# Designing a minibinder, trial by trial

Our target was a nucleotide modification associated domain-containing protein.

Target sequence: MADTSNQYNDQIEKCRELFINKMHDYGSAWRILRLPSLTDQIFIKAQRIRGLQKNAEQKIAEDETSEFIGIVNYSVMALIQIEKGVVEQPDLSLEVATQLYDEHVAKTKQLMMDKNHDYGEAWRDMRVSSLTDLILQKLLRVKQIENNSGKTLVSEGIDANYQDIINYAVFALIHLEERKEDKKSIE

Starting binder sequence: SARARAEDEALFQRRLARARAEGYGELFLDWLFDPENTRRAGVSLDDIKRAARAYNDYSERRRR

Predicted complex (target, then binder):
Amino acid sequence: MADTSNQYNDQIEKCRELFINKMHDYGSAWRILRLPSLTDQIFIKAQRIRGLQKNAEQKIAEDETSEFIGIVNYSVMALIQIEKGVVEQPDLSLEVATQLYDEHVAKTKQLMMDKNHDYGEAWRDMRVSSLTDLILQKLLRVKQIENNSGKTLVSEGIDANYQDIINYAVFALIHLEERKEDKKSIE
Amino acid sequence: SARARAEDEALFQRRLARARAEGYGELFLDWLFDPENTRRAGVSLDDIKRAARAYNDYSERRRR
């Protein structure tokens, strides 16, 4: 429990740093993106990860990690877009955007902690490829919800599906970090 | 090595040219969330806003 919470926080801090750096550089231009656009981008990243997992000749060790970080951040952005709606002009200061980011991450982490308390930490025994397949399954559910009601149907649980995607991606990031540390200790 | 850097730069320029030609289609959000790519491309906030709108249209066309 304590180790999981710390591992989760460590991976989130990497994602958060990238989000803040982009907010410094370009503001909240992502507020223009419609929810299906974010869903499609997350799906493309998940498919890239599957391709990387099949290709034994992966030369850049951080490609898979970079894609999962993108999945976390795009999914948090999707949760913000669900809450606030799509806008025509950037409308958030860095302070407000970071506060929204942190609030959605806190809710998402609490959901993970509640599930671990009730059902254990089965994700520790899951392969990164299996976590990737679960992300794809959740994205298919998100697409179904989007198609039934367009962009306006929030009550169908679309937010819970994005929260699951975030948690699966963070679990994958934890696994990838542990692989890197294990490789260092052998050397 | 100089060769490895030259090949990396050529790949970057090819991807950037493709993104510009497609109005930042499927490559837009990768580009937005990689500060090295945005600095190398020399894009402005206005460029990012245009790319976001273009990606919305691209995504919508794929759904039809």
């Amino acid at each position: 429990m304590a180790d999981t919470s710390n591992q989760y926080n460590d991976q989130i801090e990497k994602c958060r740093e990238l989000f803040i750096n982009k907010m410094h550089d370009y503001g909240s231009a992502w507020r223009i993106l419609r929810l299906p656009s974010l869903t499609d981008q997350i799906f493309i990243k998940a498919q890239r990860i599957r391709g990387l997992q099949k290709n034994a000749e992966q030369k850049i060790a951080e490609d898979e990690t970079s894609e999962f970080i993108g999945i976390v951040n795009y999914s948090v952005m999707a949760l913000i877009q669900i809450e606030k709606g799509v806008v025509e002009q950037p409308d958030l200061s860095l302070e407000v955007a970071t506060q929204l980011y942190d609030e959605h991450v806190a809710k998402t982490k609490q959901l993970m902690m509640d599930k671990n308390h009730d059902y254990g930490e089965a994700w520790r025994d899951m392969r990164v490829s299996s976590l990737t397949d679960l992300i794809l399954q959740k994205l298919l559910r998100v697409k179904q919800i989007e198609n039934n009601s367009g962009k306006t149907l929030v009550s169908e649980g679309i937010d819970a599906n994005y929260q699951d995607i975030i948690n699966y991606a963070v679990f994958a990031l934890i696994h990838l970090e542990e692989r890197k540390e294990d490789k260092k200790s052998i050397e | 090595s100089a060769r490895a850097r030259a090949e990396d730069e050529a790949l970057f320029q090819r991807r950037l040219a493709r993104a510009r030609a497609e109005g930042y289609g499927e490559l837009f959000l990768d580009w937005l969330f990689d500060p090295e790519n945005t600095r190398r491309a020399g894009v402005s906030l206005d460029d990012i806003k245009r790319a976001a709108r273009a990606y919305n249209d691209y995504s919508e066309r794929r759904r039809r």

Every structure and binding effect described here was computed rather than measured.

## 1. A54V

Let's talk about A54V. It was predicted to hurt binding relative to the starting design. The binder's A54, in helix 4, had no stable contact with the target, yet the valine variant could not be placed reliably. Valine generally suits helices less well than alanine, but the contacts offered no explanation.

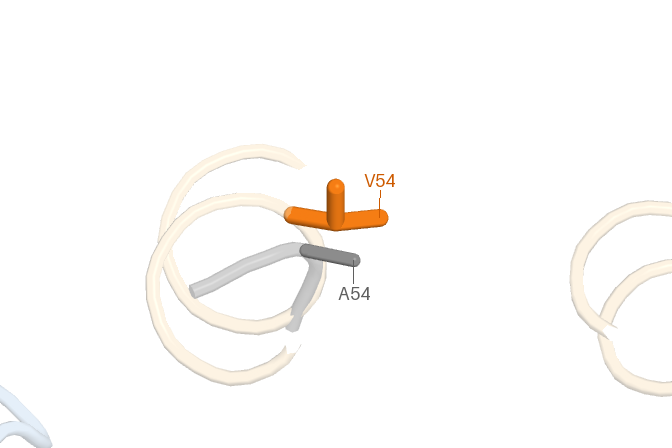
A54V in close-up, with the old side chain gray and the new one orange; target residues, blue in other close-ups, are too distant to appear. The close-ups each come from a single predicted structure, whose polar contacts are dashed; a bond that most other predictions lack is treated as absent in the text.

## 2. L29V

The computed binding call for L29V was a loss. In the binder's helix 2, L29 had rested against the target's Q41 and Y74. With valine, no convincing arrangement of the complex emerged. Both side chains are hydrophobic, so leucine's particular shape and reach may have mattered.

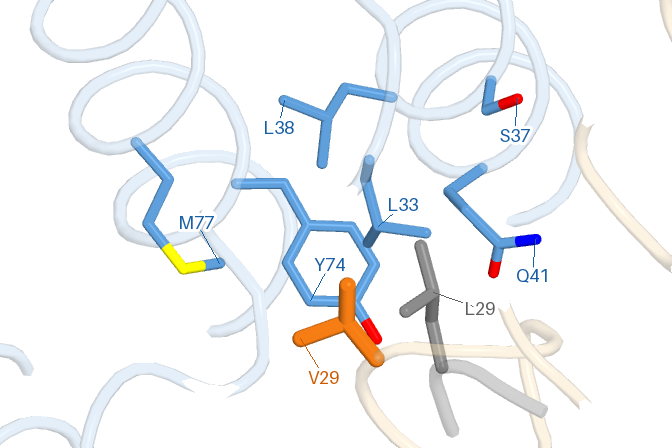
L29V beside target residues including L33, Q41 and Y74.

## 3. N56M

For N56M, the predicted outcome against the best design so far was a loss. From helix 4, the binder's N56 had hydrogen-bonded to the target's S37 and to the backbone of I32 and R34. Methionine has no amide to maintain that network, which could be why the variant's position became uncertain.

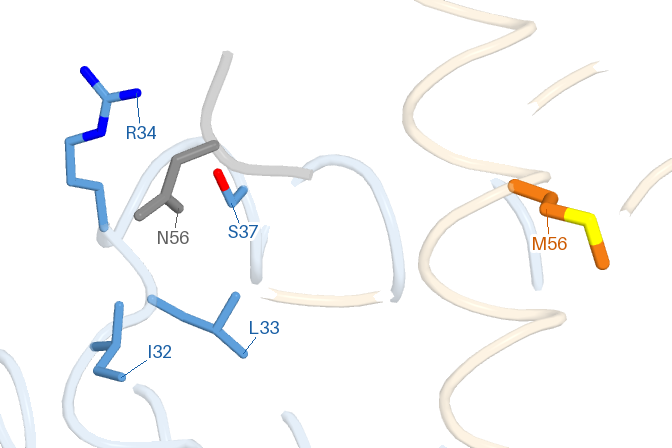
N56M overlaid on the earlier pose, with target residues I32, L33, R34 and S37.

## 4. L27Y+L32F+I48V+S59D

L27Y+L32F+I48V+S59D was modelled as unfavorable for binding. The binder's loop residue L27 had lacked a steady partner, while L32 in helix 2 made a backbone hydrogen bond with target K22. In helix 4, I48 had touched target Y26 and A29, and S59 had hydrogen-bonded to target D40. An aspartate beside D40 might have been repelled, but with four substitutions and no dependable structure, the cause stayed open.

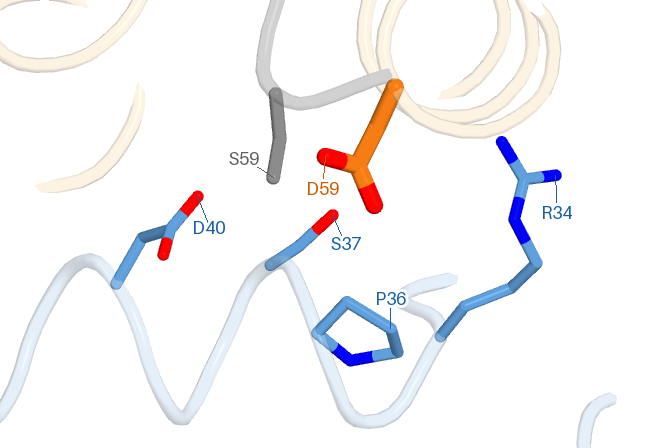
S59D near target residues R34, P36, S37 and D40.

## 5. L29F+R39V+A52Q+R53L

The L29F+R39V+A52Q+R53L variant was predicted to perform worse than the best design so far. Besides L29, it replaced the binder's R39 in helix 3, which had only grazed target D25 and Y26. In helix 4, A52 had faced target I32 and L33, while R53 lay against I32 and hydrogen-bonded to the E88 backbone. Glutamine may have been too polar for that patch, and leucine could not supply arginine's bond, though the new contacts were unresolved.

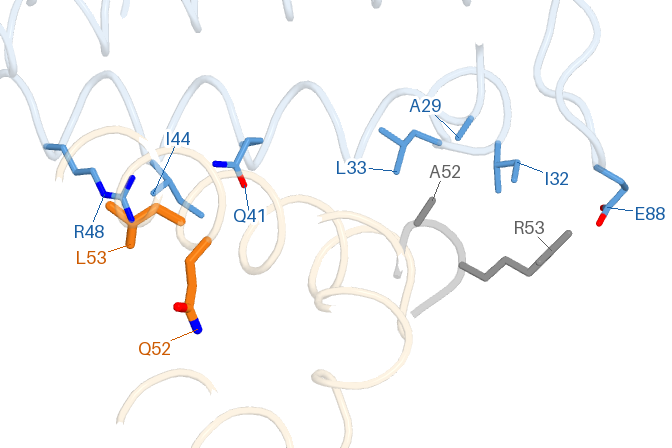
A52Q+R53L overlaid on the earlier pose, near target residues including I32, L33 and E88.

## 6. L32F+F33S+R39S+L45R

Let's turn to L32F+F33S+R39S+L45R. It was expected to weaken binding. The binder's F33, in helix 2, had nestled against target Y74 and M77, and L45 in helix 4 had brushed target Y26 and A29. Losing the F33 ring plausibly cost hydrophobic contact, but the variant had no trustworthy placement, and no substitution was tested separately.

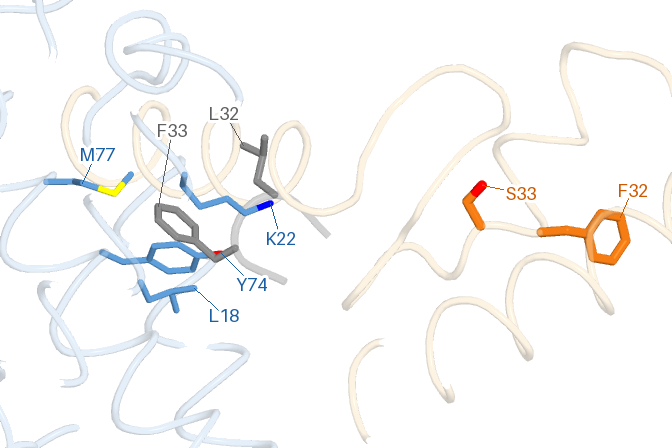
L32F+F33S on the earlier pose, with target residues L18, K22, Y74 and M77.

## 7. Y55S

For Y55S, the binding call was a predicted loss. The binder's Y55, in helix 4, had leaned on target S37 and hydrogen-bonded to Q41. The variant's binding geometry was unclear. Serine kept a hydroxyl but held it much closer to the backbone, probably too far from tyrosine's partners.

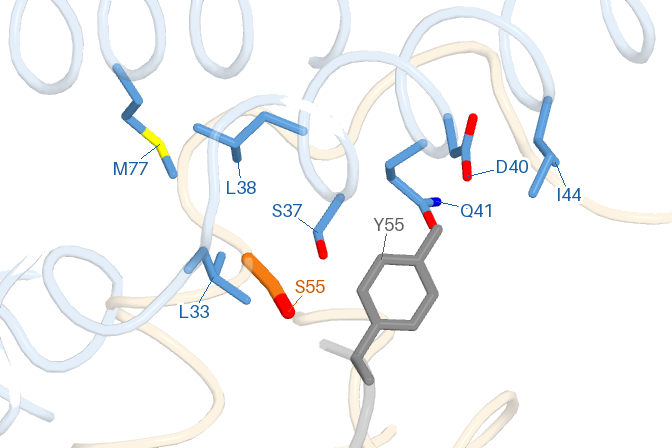
Y55S on the earlier pose, near target residues including S37, D40 and Q41.

## 8. D30Q

The modelled outcome for D30Q, compared with the best design so far, was a loss. The binder's D30, in helix 2, had no persistent target contact, and the variant could not be positioned with confidence. The substitution removed a negative charge, but the contacts did not explain the result. The starting design remained in place.

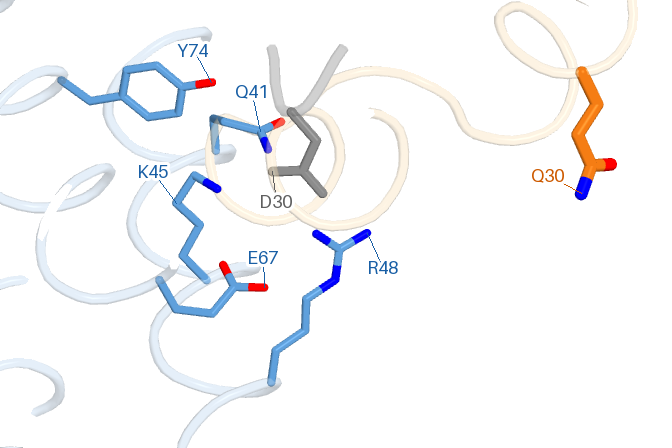
D30Q on the earlier pose, near target residues including K45, R48 and Y74.

## 9. A19S+D47E+K49H+A52L

A19S+D47E+K49H+A52L was predicted to be favorable for binding, and all four substitutions were carried forward. Binder positions 19, in helix 1, and 47, in helix 4, had no steady target contact before or after. Further along helix 4, H49 kept lysine's contacts with target I32 and P90, L52 kept alanine's with I32 and L33, and both now reached A29.

Elsewhere, binder F33 met target Y26 and binder P35 met target D25, while binder F28 left target L33 and N56 lost a backbone hydrogen bond to target R34. Fuller coverage of the hydrophobic patch may have helped, although no single substitution could take the credit.

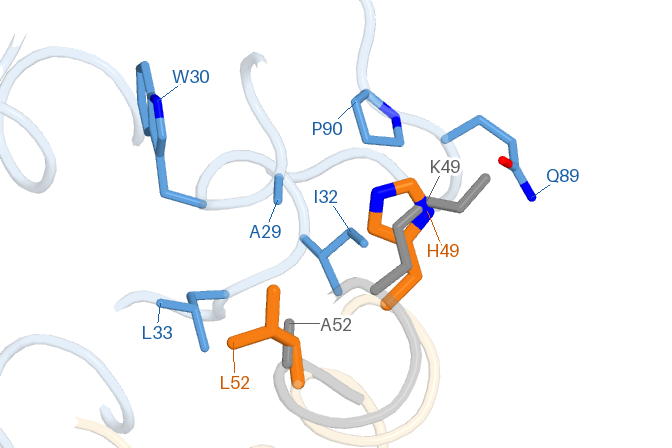
K49H+A52L with target residues including A29, I32, L33 and P90.

## 10. R53F

Against the target, the R53F variant was predicted to perform far worse than the best design so far. The binder's R53 had combined contact with target I32 and a hydrogen bond to the E88 backbone. Phenylalanine offered hydrophobic surface without a donor group, and no reliable complex emerged. That suggested a role for arginine's polar tip.

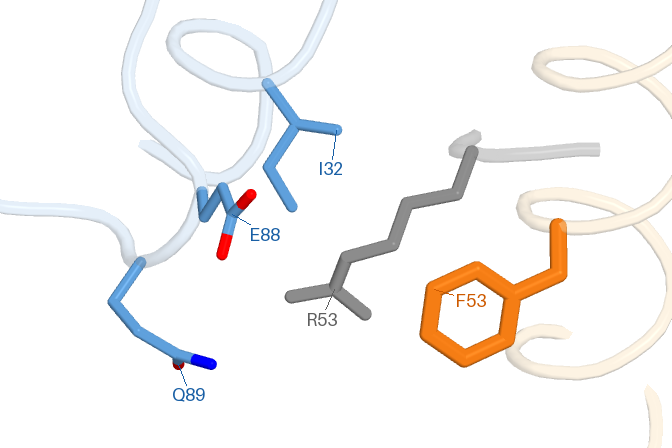
R53F on the earlier pose, with target residues I32, E88 and Q89.

## 11. N56D

Now consider N56D. It was computed to hurt binding badly, leaving the binder's placement unsettled. Aspartate resembles asparagine in shape, but its charged side chain cannot donate hydrogen bonds to backbone carbonyls such as those of target I32 and R34. Together with N56M, this pointed to a need for the amide itself.

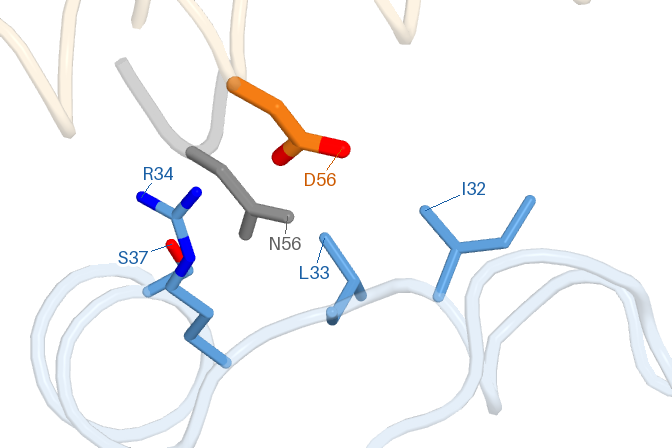
N56D on the earlier pose, with target residues I32, L33, R34 and S37.

## 12. T38Y+V43L+A51L+A54V

The computed binding call for T38Y+V43L+A51L+A54V was a large gain, making this the best design so far. In helix 3, binder Y38 still touched target Y26 but gave up threonine's hydrogen bond to it. Position 43 in a loop and positions 51 and 54 in helix 4 remained without stable target contacts.

The new contacts appeared elsewhere: binder L27 settled against target I44 and K45, and binder L29 gained a backbone hydrogen bond to target Q41. Perhaps the larger hydrophobic side chains adjusted the binder's own packing. Notice that A54V, unfavorable alone in trial 1, was carried forward in this company.

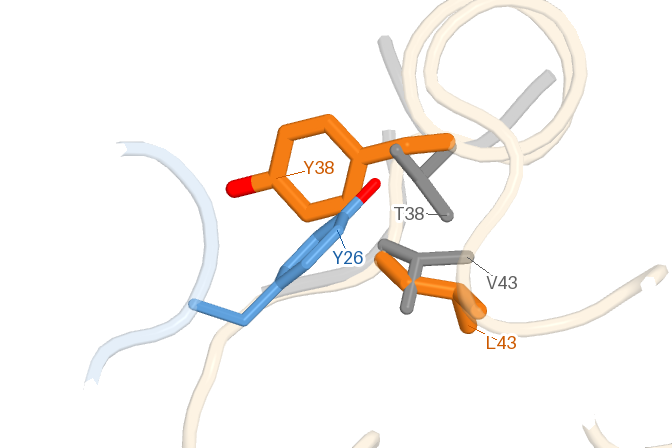
T38Y+V43L with the target's Y26.

## 13. Y38T

With the best design so far as the comparison, the predicted outcome for Y38T was a gain, and it was kept. Restoring the binder's threonine restored its hydrogen bond to target Y26. Binder L32 and D34 also gained backbone hydrogen bonds to Y26, and P35 came against it. The smaller side chain may have let this stretch close around the target's ring. The reversal also implied that the previous gain came from among V43L, A51L and A54V.

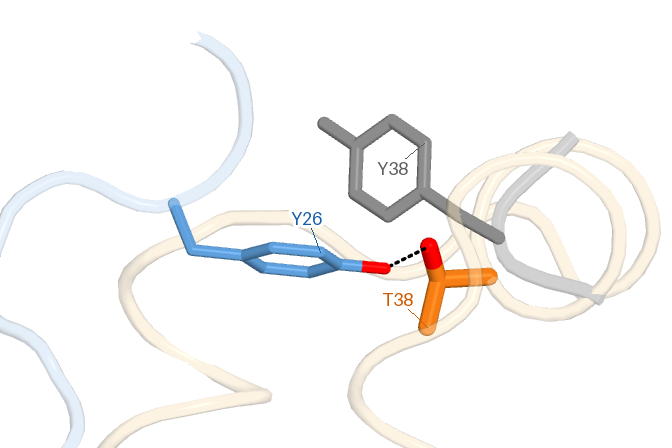
Y38T with the target's Y26.

## 14. L27D+T38S+L45R+H49V

L27D+T38S+L45R+H49V was modelled as strongly unfavorable for binding. The binder's L27 had lain across target Q41, I44, K45 and R48, whereas aspartate reached only R48, forming a salt bridge. Binder S38 still hydrogen-bonded to target Y26, R45 added a bond to the target's H24 backbone, and V49 lost contact with target A29.

Among other shifts, binder R39 gained a salt bridge to target D25, while binder E26 and P35 lost their contacts with target I44 and D25, respectively. The new polar interactions apparently did not repay the lost packing, though individual effects could not be separated.

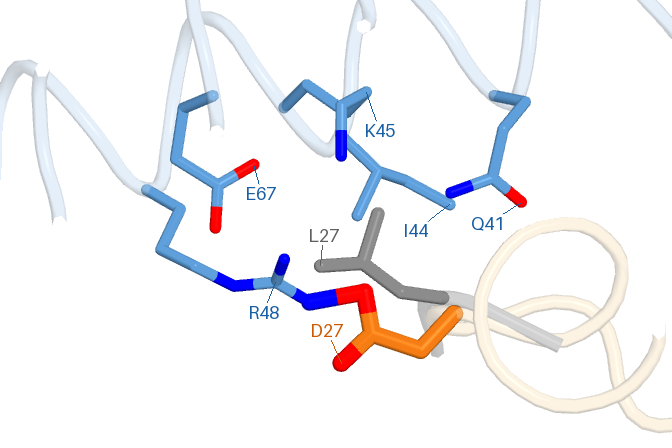
L27D with target residues Q41, I44, K45, R48 and E67.

## 15. Y24F+L29R+D30N+D57G

The Y24F+L29R+D30N+D57G variant was expected to bind far less well than the best design so far. The binder's loop residue Y24 had made a backbone hydrogen bond with target R48, and L29 had rested on target L33 and Q41. By now, binder D30 formed a salt bridge with target K45 and hydrogen-bonded to Y74, despite the nearby acidic E67. Binder D57, in helix 4, paired with target R34. Removing both acids and adding arginine may have suited these basic partners poorly, but no credible structure was available to check.

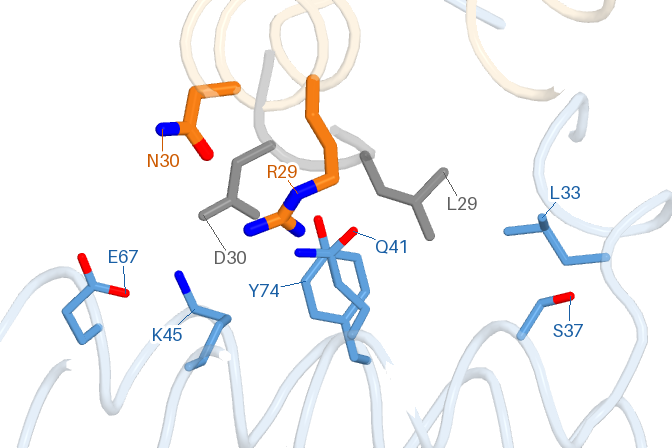
L29R+D30N on the earlier pose, near target residues including L33, Q41, K45 and Y74.

## 16. F28H+D34L+H49V+R53Y

Let's look at F28H+D34L+H49V+R53Y. It was predicted to hurt binding severely. The binder's F28, in helix 2, had only skimmed target Q41, and loop residue D34 had made a backbone hydrogen bond with target Y26. Binder H49 and R53 had both covered target I32. The variant's contacts were indeterminate. Another aromatic residue at position 53 echoed R53F, although the other substitutions could have contributed.

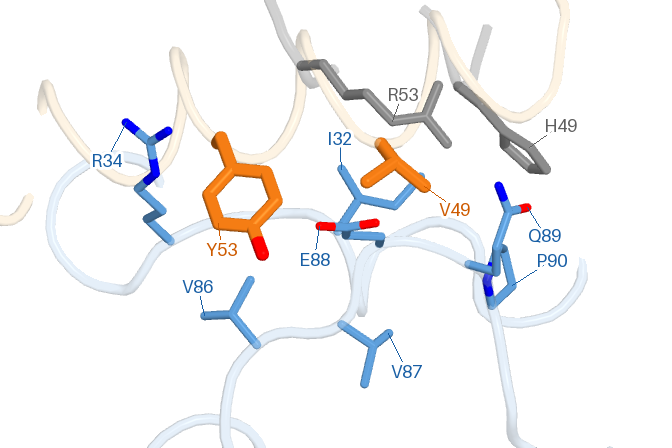
H49V+R53Y on the earlier pose, near target residues including I32, E88 and P90.

## What this target wants from a binder

The best design overall came from trial 13. It carried A19S+V43L+D47E+K49H+A51L+A52L+A54V, had a confidently modelled interface, and was predicted to bind far better than the start.

Final binder sequence: SARARAEDEALFQRRLARSRAEGYGELFLDWLFDPENTRRAGLSLDEIHRLLRVYNDYSERRRR

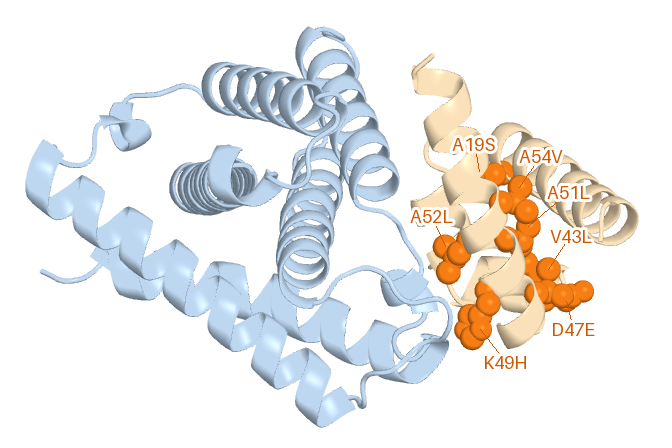
The whole final complex, with the target pale blue, the binder pale orange and side chains that differ from the start as orange spheres.

The predictions favored hydrophobic coverage bordered by well-placed hydrogen bonds. Single substitutions gave the clearest evidence: on the binder, an amide at N56 for the target backbone at I32 and R34, arginine at 53 for the E88 backbone, and threonine at 38 for Y26. They also favored leucine over valine at 29 and tyrosine over serine at 55.

Grouped substitutions gave more tentative support to binder H49 and L52 over the target patch around A29 and I32, to L27 beside target I44, and to acids at 30 and 57 facing target K45 and R34. The binder's hydrophobic set of L43, L51 and V54 was favored too, despite lacking steady target contacts.

The predictions argued against removing the hydrogen-bond donors at binder positions 53 and 56, putting a bulky ring at 38 and, less certainly, replacing the interface leucines with charged residues, even when a new salt bridge formed.